# Side-chain changes in a minibinder against very short patch repair endonuclease

The target is very short patch repair endonuclease, a bacterial enzyme that nicks DNA at T:G mismatches.

Target sequence: MKTDVHSPETRSYNMSQIKGKNTKPELMVRKFLFSQGFRYRLHVKYLPGRPDIVLPKYKTVIFVHGCFWHGHEGCKYFVVPKTRTEWWLNKITDTQRRDDETLFNIKSLGYKVITVWTCELRGKKNERFIALKETIINK

The starting design is a 63-residue minibinder: SLLEEAERAFKKYKYYFKKFRKALKEYRSGGGNKEKVIYYYKKLMKARKRFRKKFRLFIKSKR

Predicted starting complex, target first:
Amino acid sequence: MKTDVHSPETRSYNMSQIKGKNTKPELMVRKFLFSQGFRYRLHVKYLPGRPDIVLPKYKTVIFVHGCFWHGHEGCKYFVVPKTRTEWWLNKITDTQRRDDETLFNIKSLGYKVITVWTCELRGKKNERFIALKETIINK
Amino acid sequence: SLLEEAERAFKKYKYYFKKFRKALKEYRSGGGNKEKVIYYYKKLMKARKRFRKKFRLFIKSKR
């Protein structure tokens, strides 16, 4: 039984939770896209913000955003902590600014941009996936 | 154009972002006041909302 030792697997898990790559919501979206026959590329570095998913055929990028970390306004899962509030506001507002800049830059390159919030995948995910497919295909 | 409107709104958003960050840094170091932080946070959120509205209009105009 492992204790406080940080194995390679433990470090990789911790980084995935912090970094936000290959998250459970990302995998859900990718599974749907694959099931629908879409071809996509992951974490493309030649585009601003390294979008989670890129569909070149449709000139479309998809971001899968955690509601808390990306400051999803109006969402019940976005509540700024009462402890260290200034620190959290600093982090969240910086993330929001970077997200907004990335969206603007990618759109300026002529791409369609779709944001999938993790709260949309907790309940009525089938409705969200239907809308996602329609947005990708609609020119 | 709707793109130019979104660009101007984004500039204003970035301006208040810088002001908010400066006010927050000063307050955290003991040299500022909470009222200034609250003021620029409200301005920042208003500017962000306006930018996202303009950006949304630009996106819709392409279809």

The site lies mainly along one target helix, running from E86 past T93 and the acidic D100 to a nonpolar patch at L103 and F104, beside K107. The binder lays both of its helices against it. All structures and binding changes described here are computed, not measured in the lab. Each variant is made from the running best and compared with it.

## F58W

F58, on the binder's second helix, has no steady target contact. With tryptophan there, predicted affinity rises, and the variant becomes the running best. W58 rests against target F104, K107 and S108, so the larger ring probably reaches surface that phenylalanine cannot. Elsewhere, binder K62 meets target K107, while binder R48 loses its salt bridge to target E73.

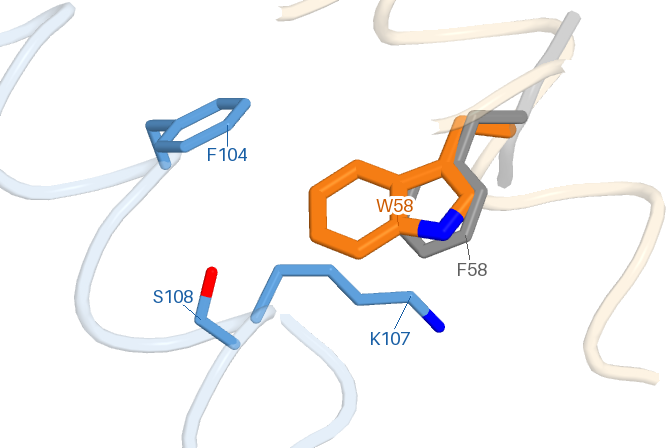
F58W beside target F104, K107 and S108, with the old side chain gray, the new one orange and target residues blue. In every panel, a dashed line is a polar contact in that particular model; a bond that most other predictions lack is treated as absent in the text.

## F10Y

Binder F10, on the first helix, lies against target D100 and E101. Tyrosine is predicted to bind far more weakly, and F10 stays. No reliable pose emerges, but the added hydroxyl may be hard to accommodate against the two carboxylates.

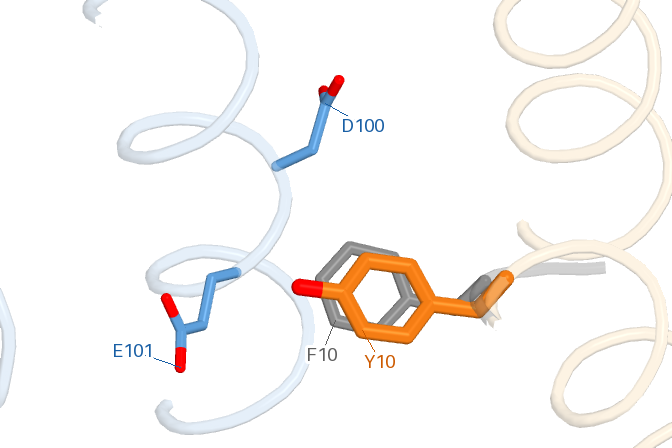
F10Y with target D100 and E101.

## Y13N and F20W

On the binder's first helix, Y13 contacts target R97 and D100, hydrogen bonding to D100 and the R97 backbone, while F20 touches target T93. The pair of changes is strongly disfavored by the calculation and is dropped. The binder cannot be placed with confidence. Asparagine may be too short or tryptophan too bulky, and this variant cannot separate the two.

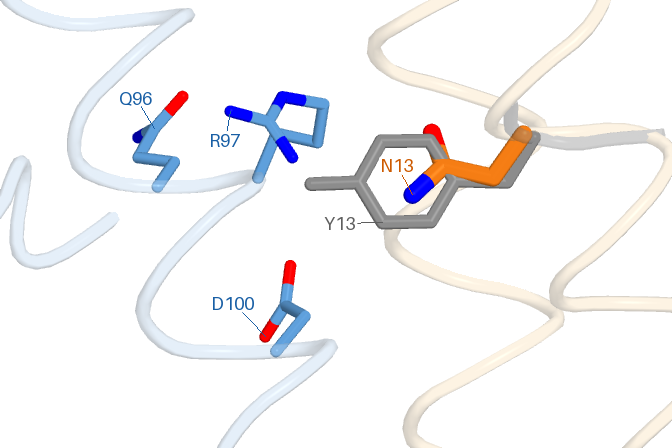
Y13N, laid onto the earlier design's pose, with target Q96, R97 and D100.

## L24V

Binder L24, on the first helix, touches target E86 and N90. Predicted binding is much stronger with valine, which joins W58 in the running best. V24 touches only N90, and the salt bridge from binder R48 to target E73 returns. A shorter side chain may let the helices settle better, though the contacts hardly explain so large a gain.

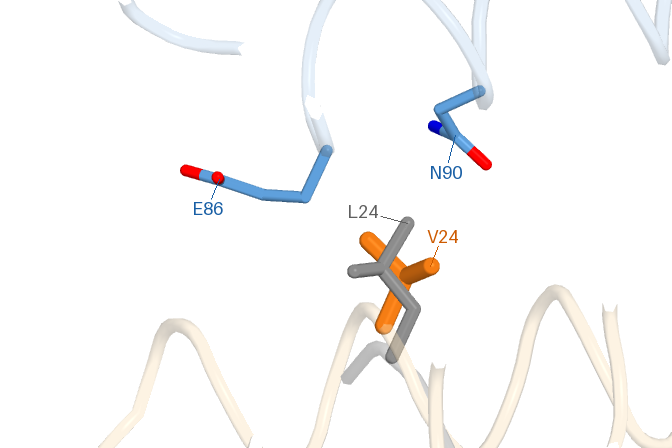
L24V with target E86 and N90.

## E7M and R63F

Binder E7, on the first helix, leans on target F104, and the binder's terminal R63 touches target K139 and hydrogen bonds to its backbone. Predicted affinity falls when both change, so neither change is kept. M7 still meets F104, but F63 only grazes target K107 and G110. Losing the K139 contact is a plausible cause, although methionine may contribute.

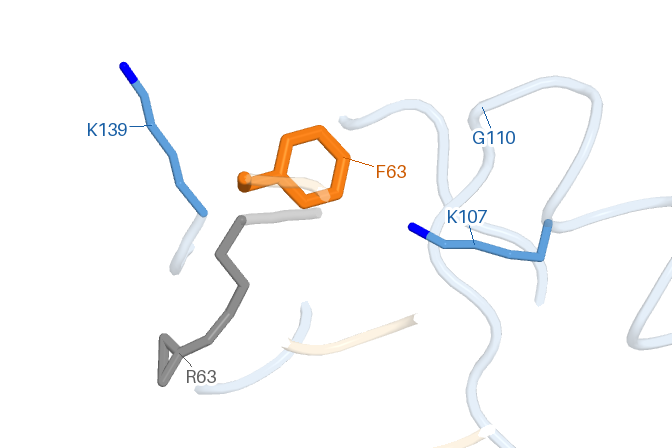
R63F with target K107, G110 and K139.

## K62E

K62, at the end of the binder's second helix, lies against target K107. Reversing its charge leaves predicted affinity about the same, and K62 is retained. E62 keeps that contact without forming a salt bridge, and binder W58 loses touch with target S108. Charge seems to matter little at this edge.

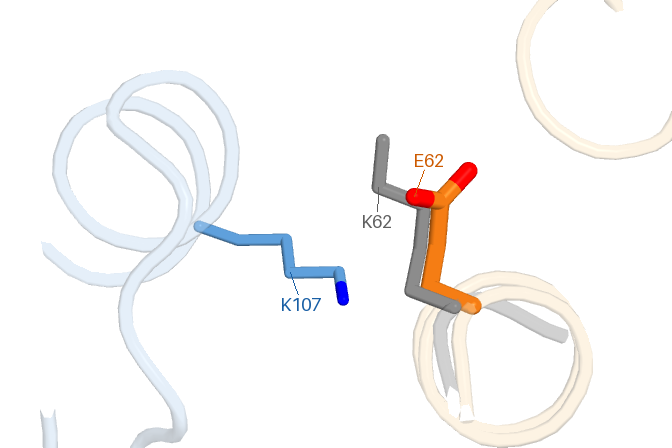
K62E with target K107.

## F10L

Leucine replaces the binder ring that covers target D100 and E101. Predicted binding is essentially unchanged, and the running best keeps F10. L10 contacts target F104 instead, while binder K14 and K34 form salt bridges with target E101 and E86, respectively. These may offset the lost packing. Given the tyrosine result, the position appears to prefer a wholly nonpolar side chain.

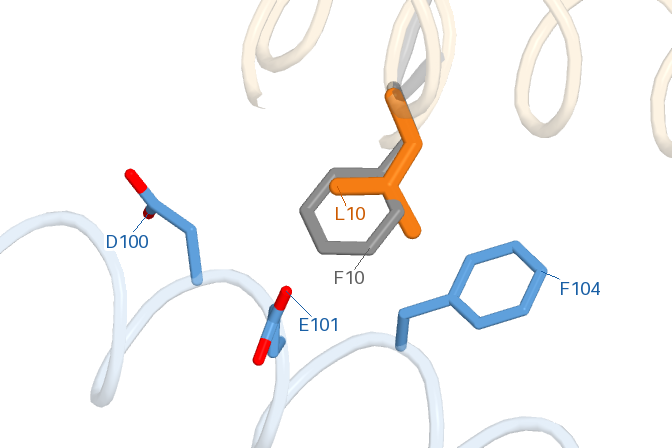
F10L with target D100, E101 and F104.

## F17M

Binder F17, midway along the first helix, spans target T93, D94 and R97. Predicted affinity is far lower with methionine, so the change is dropped. M17 keeps T93 and R97 but loses D94, and binder V37 picks up target E86. A flexible chain probably fills this space less well than a flat ring.

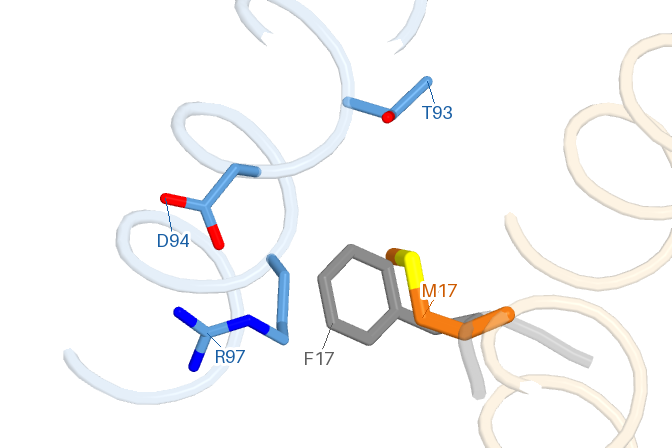
F17M with target T93, D94 and R97.

## R52D

R52, on the binder's second helix, forms a salt bridge with target D100. With aspartate, predicted affinity falls sharply, and R52 stays. D52 makes no lasting target contact. The likely cost is both the lost ion pair and a new negative charge facing an acidic surface.

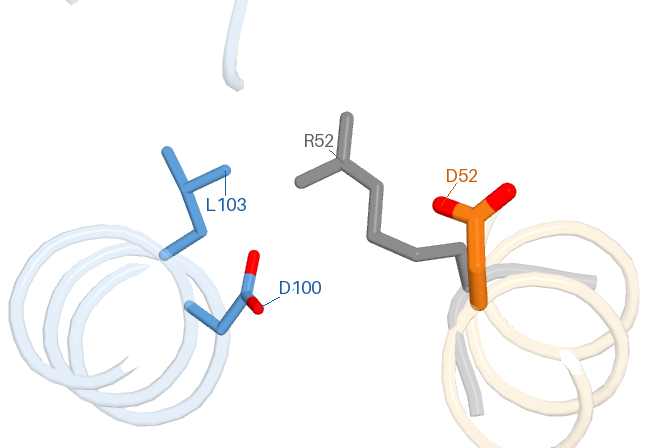
R52D with target D100 and L103.

## Y13W

In the running best, Y13 sits against target R97 and D100 and hydrogen bonds to D100 and the backbone of Q96 and R97. The tryptophan variant is predicted to bind more weakly and is set aside. W13 touches all three and still bonds to D100, but the backbone bonds disappear, as does binder W58's contact with target S108. Tyrosine's hydroxyl seems to offer a geometry that the indole cannot match.

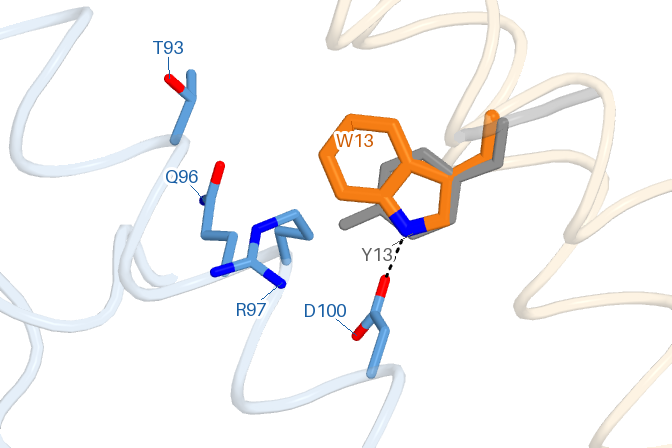
Y13W with target T93, Q96, R97 and D100.

## R48N

Binder R48, on the second helix, forms salt bridges with target E73 and D100 and lies along Q96. Asparagine is heavily disfavored by the calculation, leaving the running best as it is. There is no dependable pose to inspect, but a short, neutral side chain presumably cannot link the two acids.

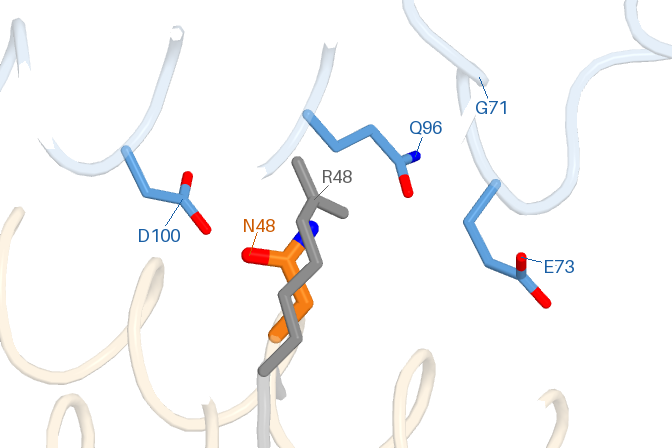
R48N with target G71, E73, Q96 and D100.

## F17H and R28Y

On the binder's first helix, F17 covers target T93, D94 and R97, while R28 only brushes target E86 and W87. Predicted affinity is higher with the two changes, and both enter the running best. H17 keeps the same partners, consistent with a preference for a flat ring. Y28 nestles against E86 and W87, hydrogen bonding to E86 and the W87 backbone. Binder K34 gains a salt bridge to E86, which binder V37 also touches. The added contacts may explain the gain, but neither change is tested alone.

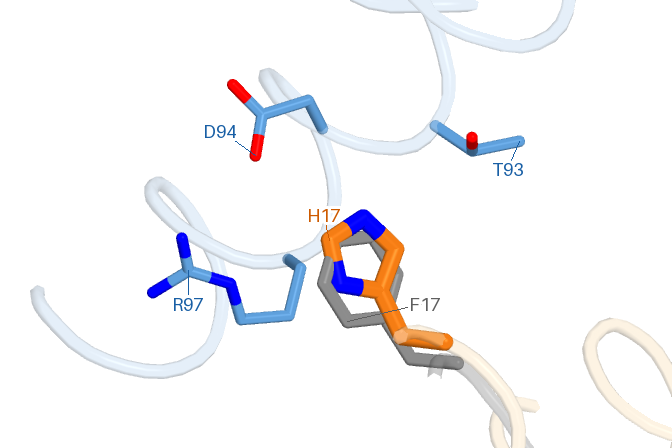
F17H with target T93, D94 and R97.

## I59V

Binder I59, late in the second helix, touches target K107. Valine makes little difference to predicted binding and is not carried forward. V59 still reaches K107, suggesting that isoleucine's extra carbon adds little.

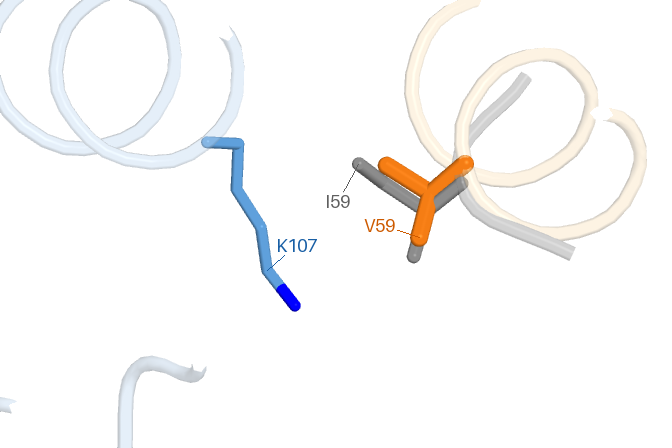
I59V with target K107.

## Y41N and R48Y

On the binder's second helix, Y41 rests on target L89 and T93, and R48 pairs with target E73 and D100 while touching Q96. Predicted binding is far weaker, and both changes are discarded. The calculation finds no trustworthy arrangement for the complex. Losing arginine could be enough, as R48N suggests, but a cost from N41 cannot be excluded.

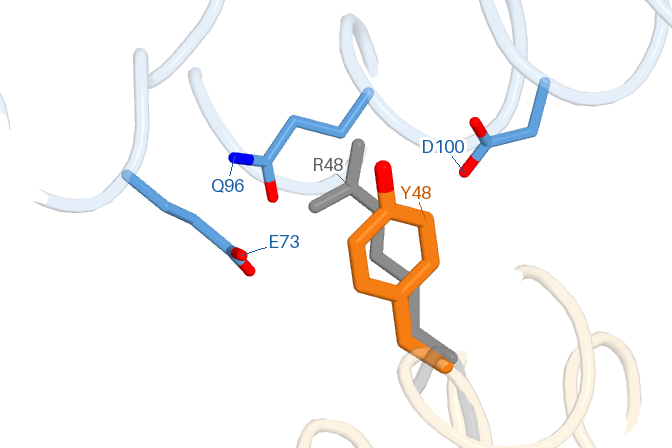
R48Y, laid onto the earlier design's pose, with target E73, Q96 and D100.

## R8E

R8, on the binder's first helix, makes no persistent target contact. Glutamate is neither favored nor disfavored by the calculation, so R8 remains. E8 also stays clear of the target, which probably explains why its charge matters so little.

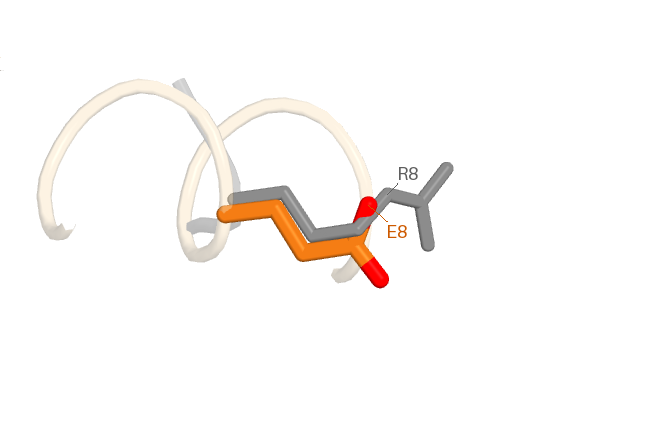
R8E, with no target residue close enough to draw.

## Y13S

Binder Y13 lies against target R97 and D100, bonding to the backbone of the first and to the second. Predicted affinity falls steeply with serine, and tyrosine is kept. The pose is too uncertain to read. Serine retains a hydroxyl, but probably lacks both the reach to place it and the ring's packing surface.

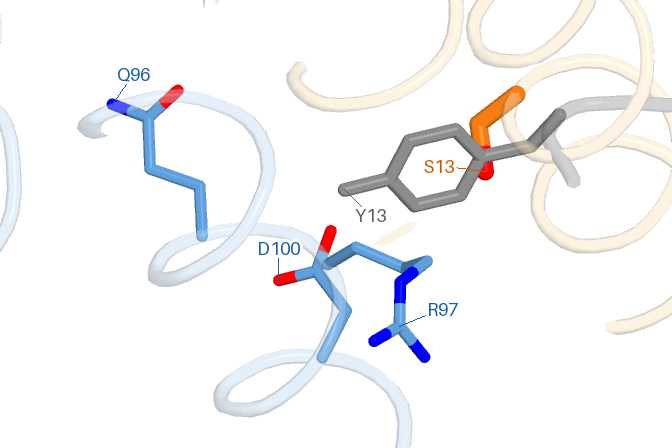
Y13S with target Q96, R97 and D100.

## Y28H

Binder Y28 contacts target E86 and W87, with hydrogen bonds to E86 and the W87 backbone. The histidine variant is predicted to bind about as tightly, and Y28 stays. H28 touches both residues without those bonds, which suggests that ring packing is sufficient here.

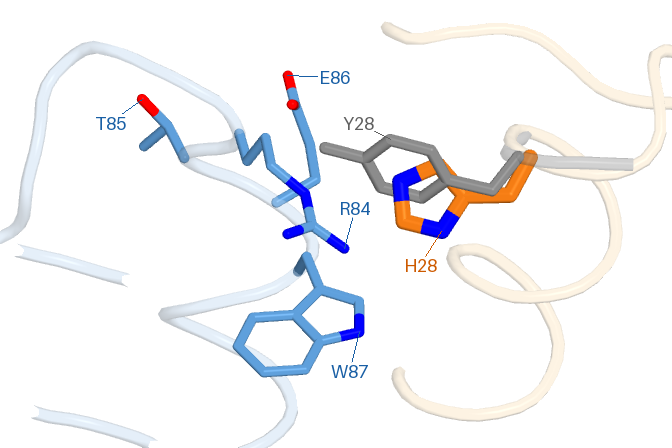
Y28H with target R84, T85, E86 and W87.

## Y41L

Binder Y41 covers target L89 and T93. Predicted affinity holds roughly steady with leucine, and the change is not adopted. L41 only skims L89, and binder R21 comes near the like-charged target R97. The tyrosine's packing appears dispensable, which points further toward R48Y as the main cost in the earlier pair.

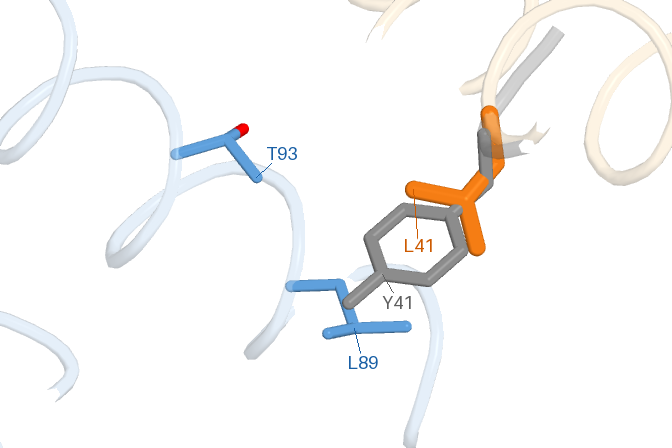
Y41L with target L89 and T93.

## F58W, L24V, F17H and R28Y together

The best design overall carries these four changes. Its predicted binding is far stronger than that of the starting design, and its interface is modelled with confidence.

Final sequence: SLLEEAERAFKKYKYYHKKFRKAVKEYYSGGGNKEKVIYYYKKLMKARKRFRKKFRLWIKSKR

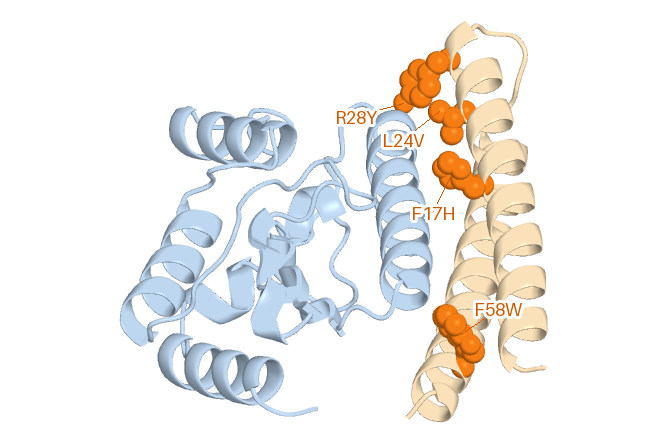
The whole final complex, with the target pale blue, the binder pale orange and side chains that differ from the start as orange spheres.

## What this target wants from a binder

The predictions favor an interface centered on target D100. Binder R48 and R52 supply long, positive side chains there, with R48 also reaching target E73. Binder position 13 does best with tyrosine, whose ring and hydroxyl engage target R97 and D100. Nearby, position 17 appears to need a flat ring, phenylalanine or histidine, and position 10 accepts nonpolar phenylalanine or leucine.

At the ends of the site, the calculation favors tryptophan at binder position 58 against target F104, K107 and S108, and the smaller valine at 24 beside target N90. A ring at 28 against target E86 and W87 is favored in combination with H17. Binder positions 8, 41, 59 and 62 each tolerate the single change tried.

The predictions argue against removing either central arginine, shortening or enlarging Y13, adding a hydroxyl to F10, or putting flexible methionine at 17, and against combining E7M with R63F.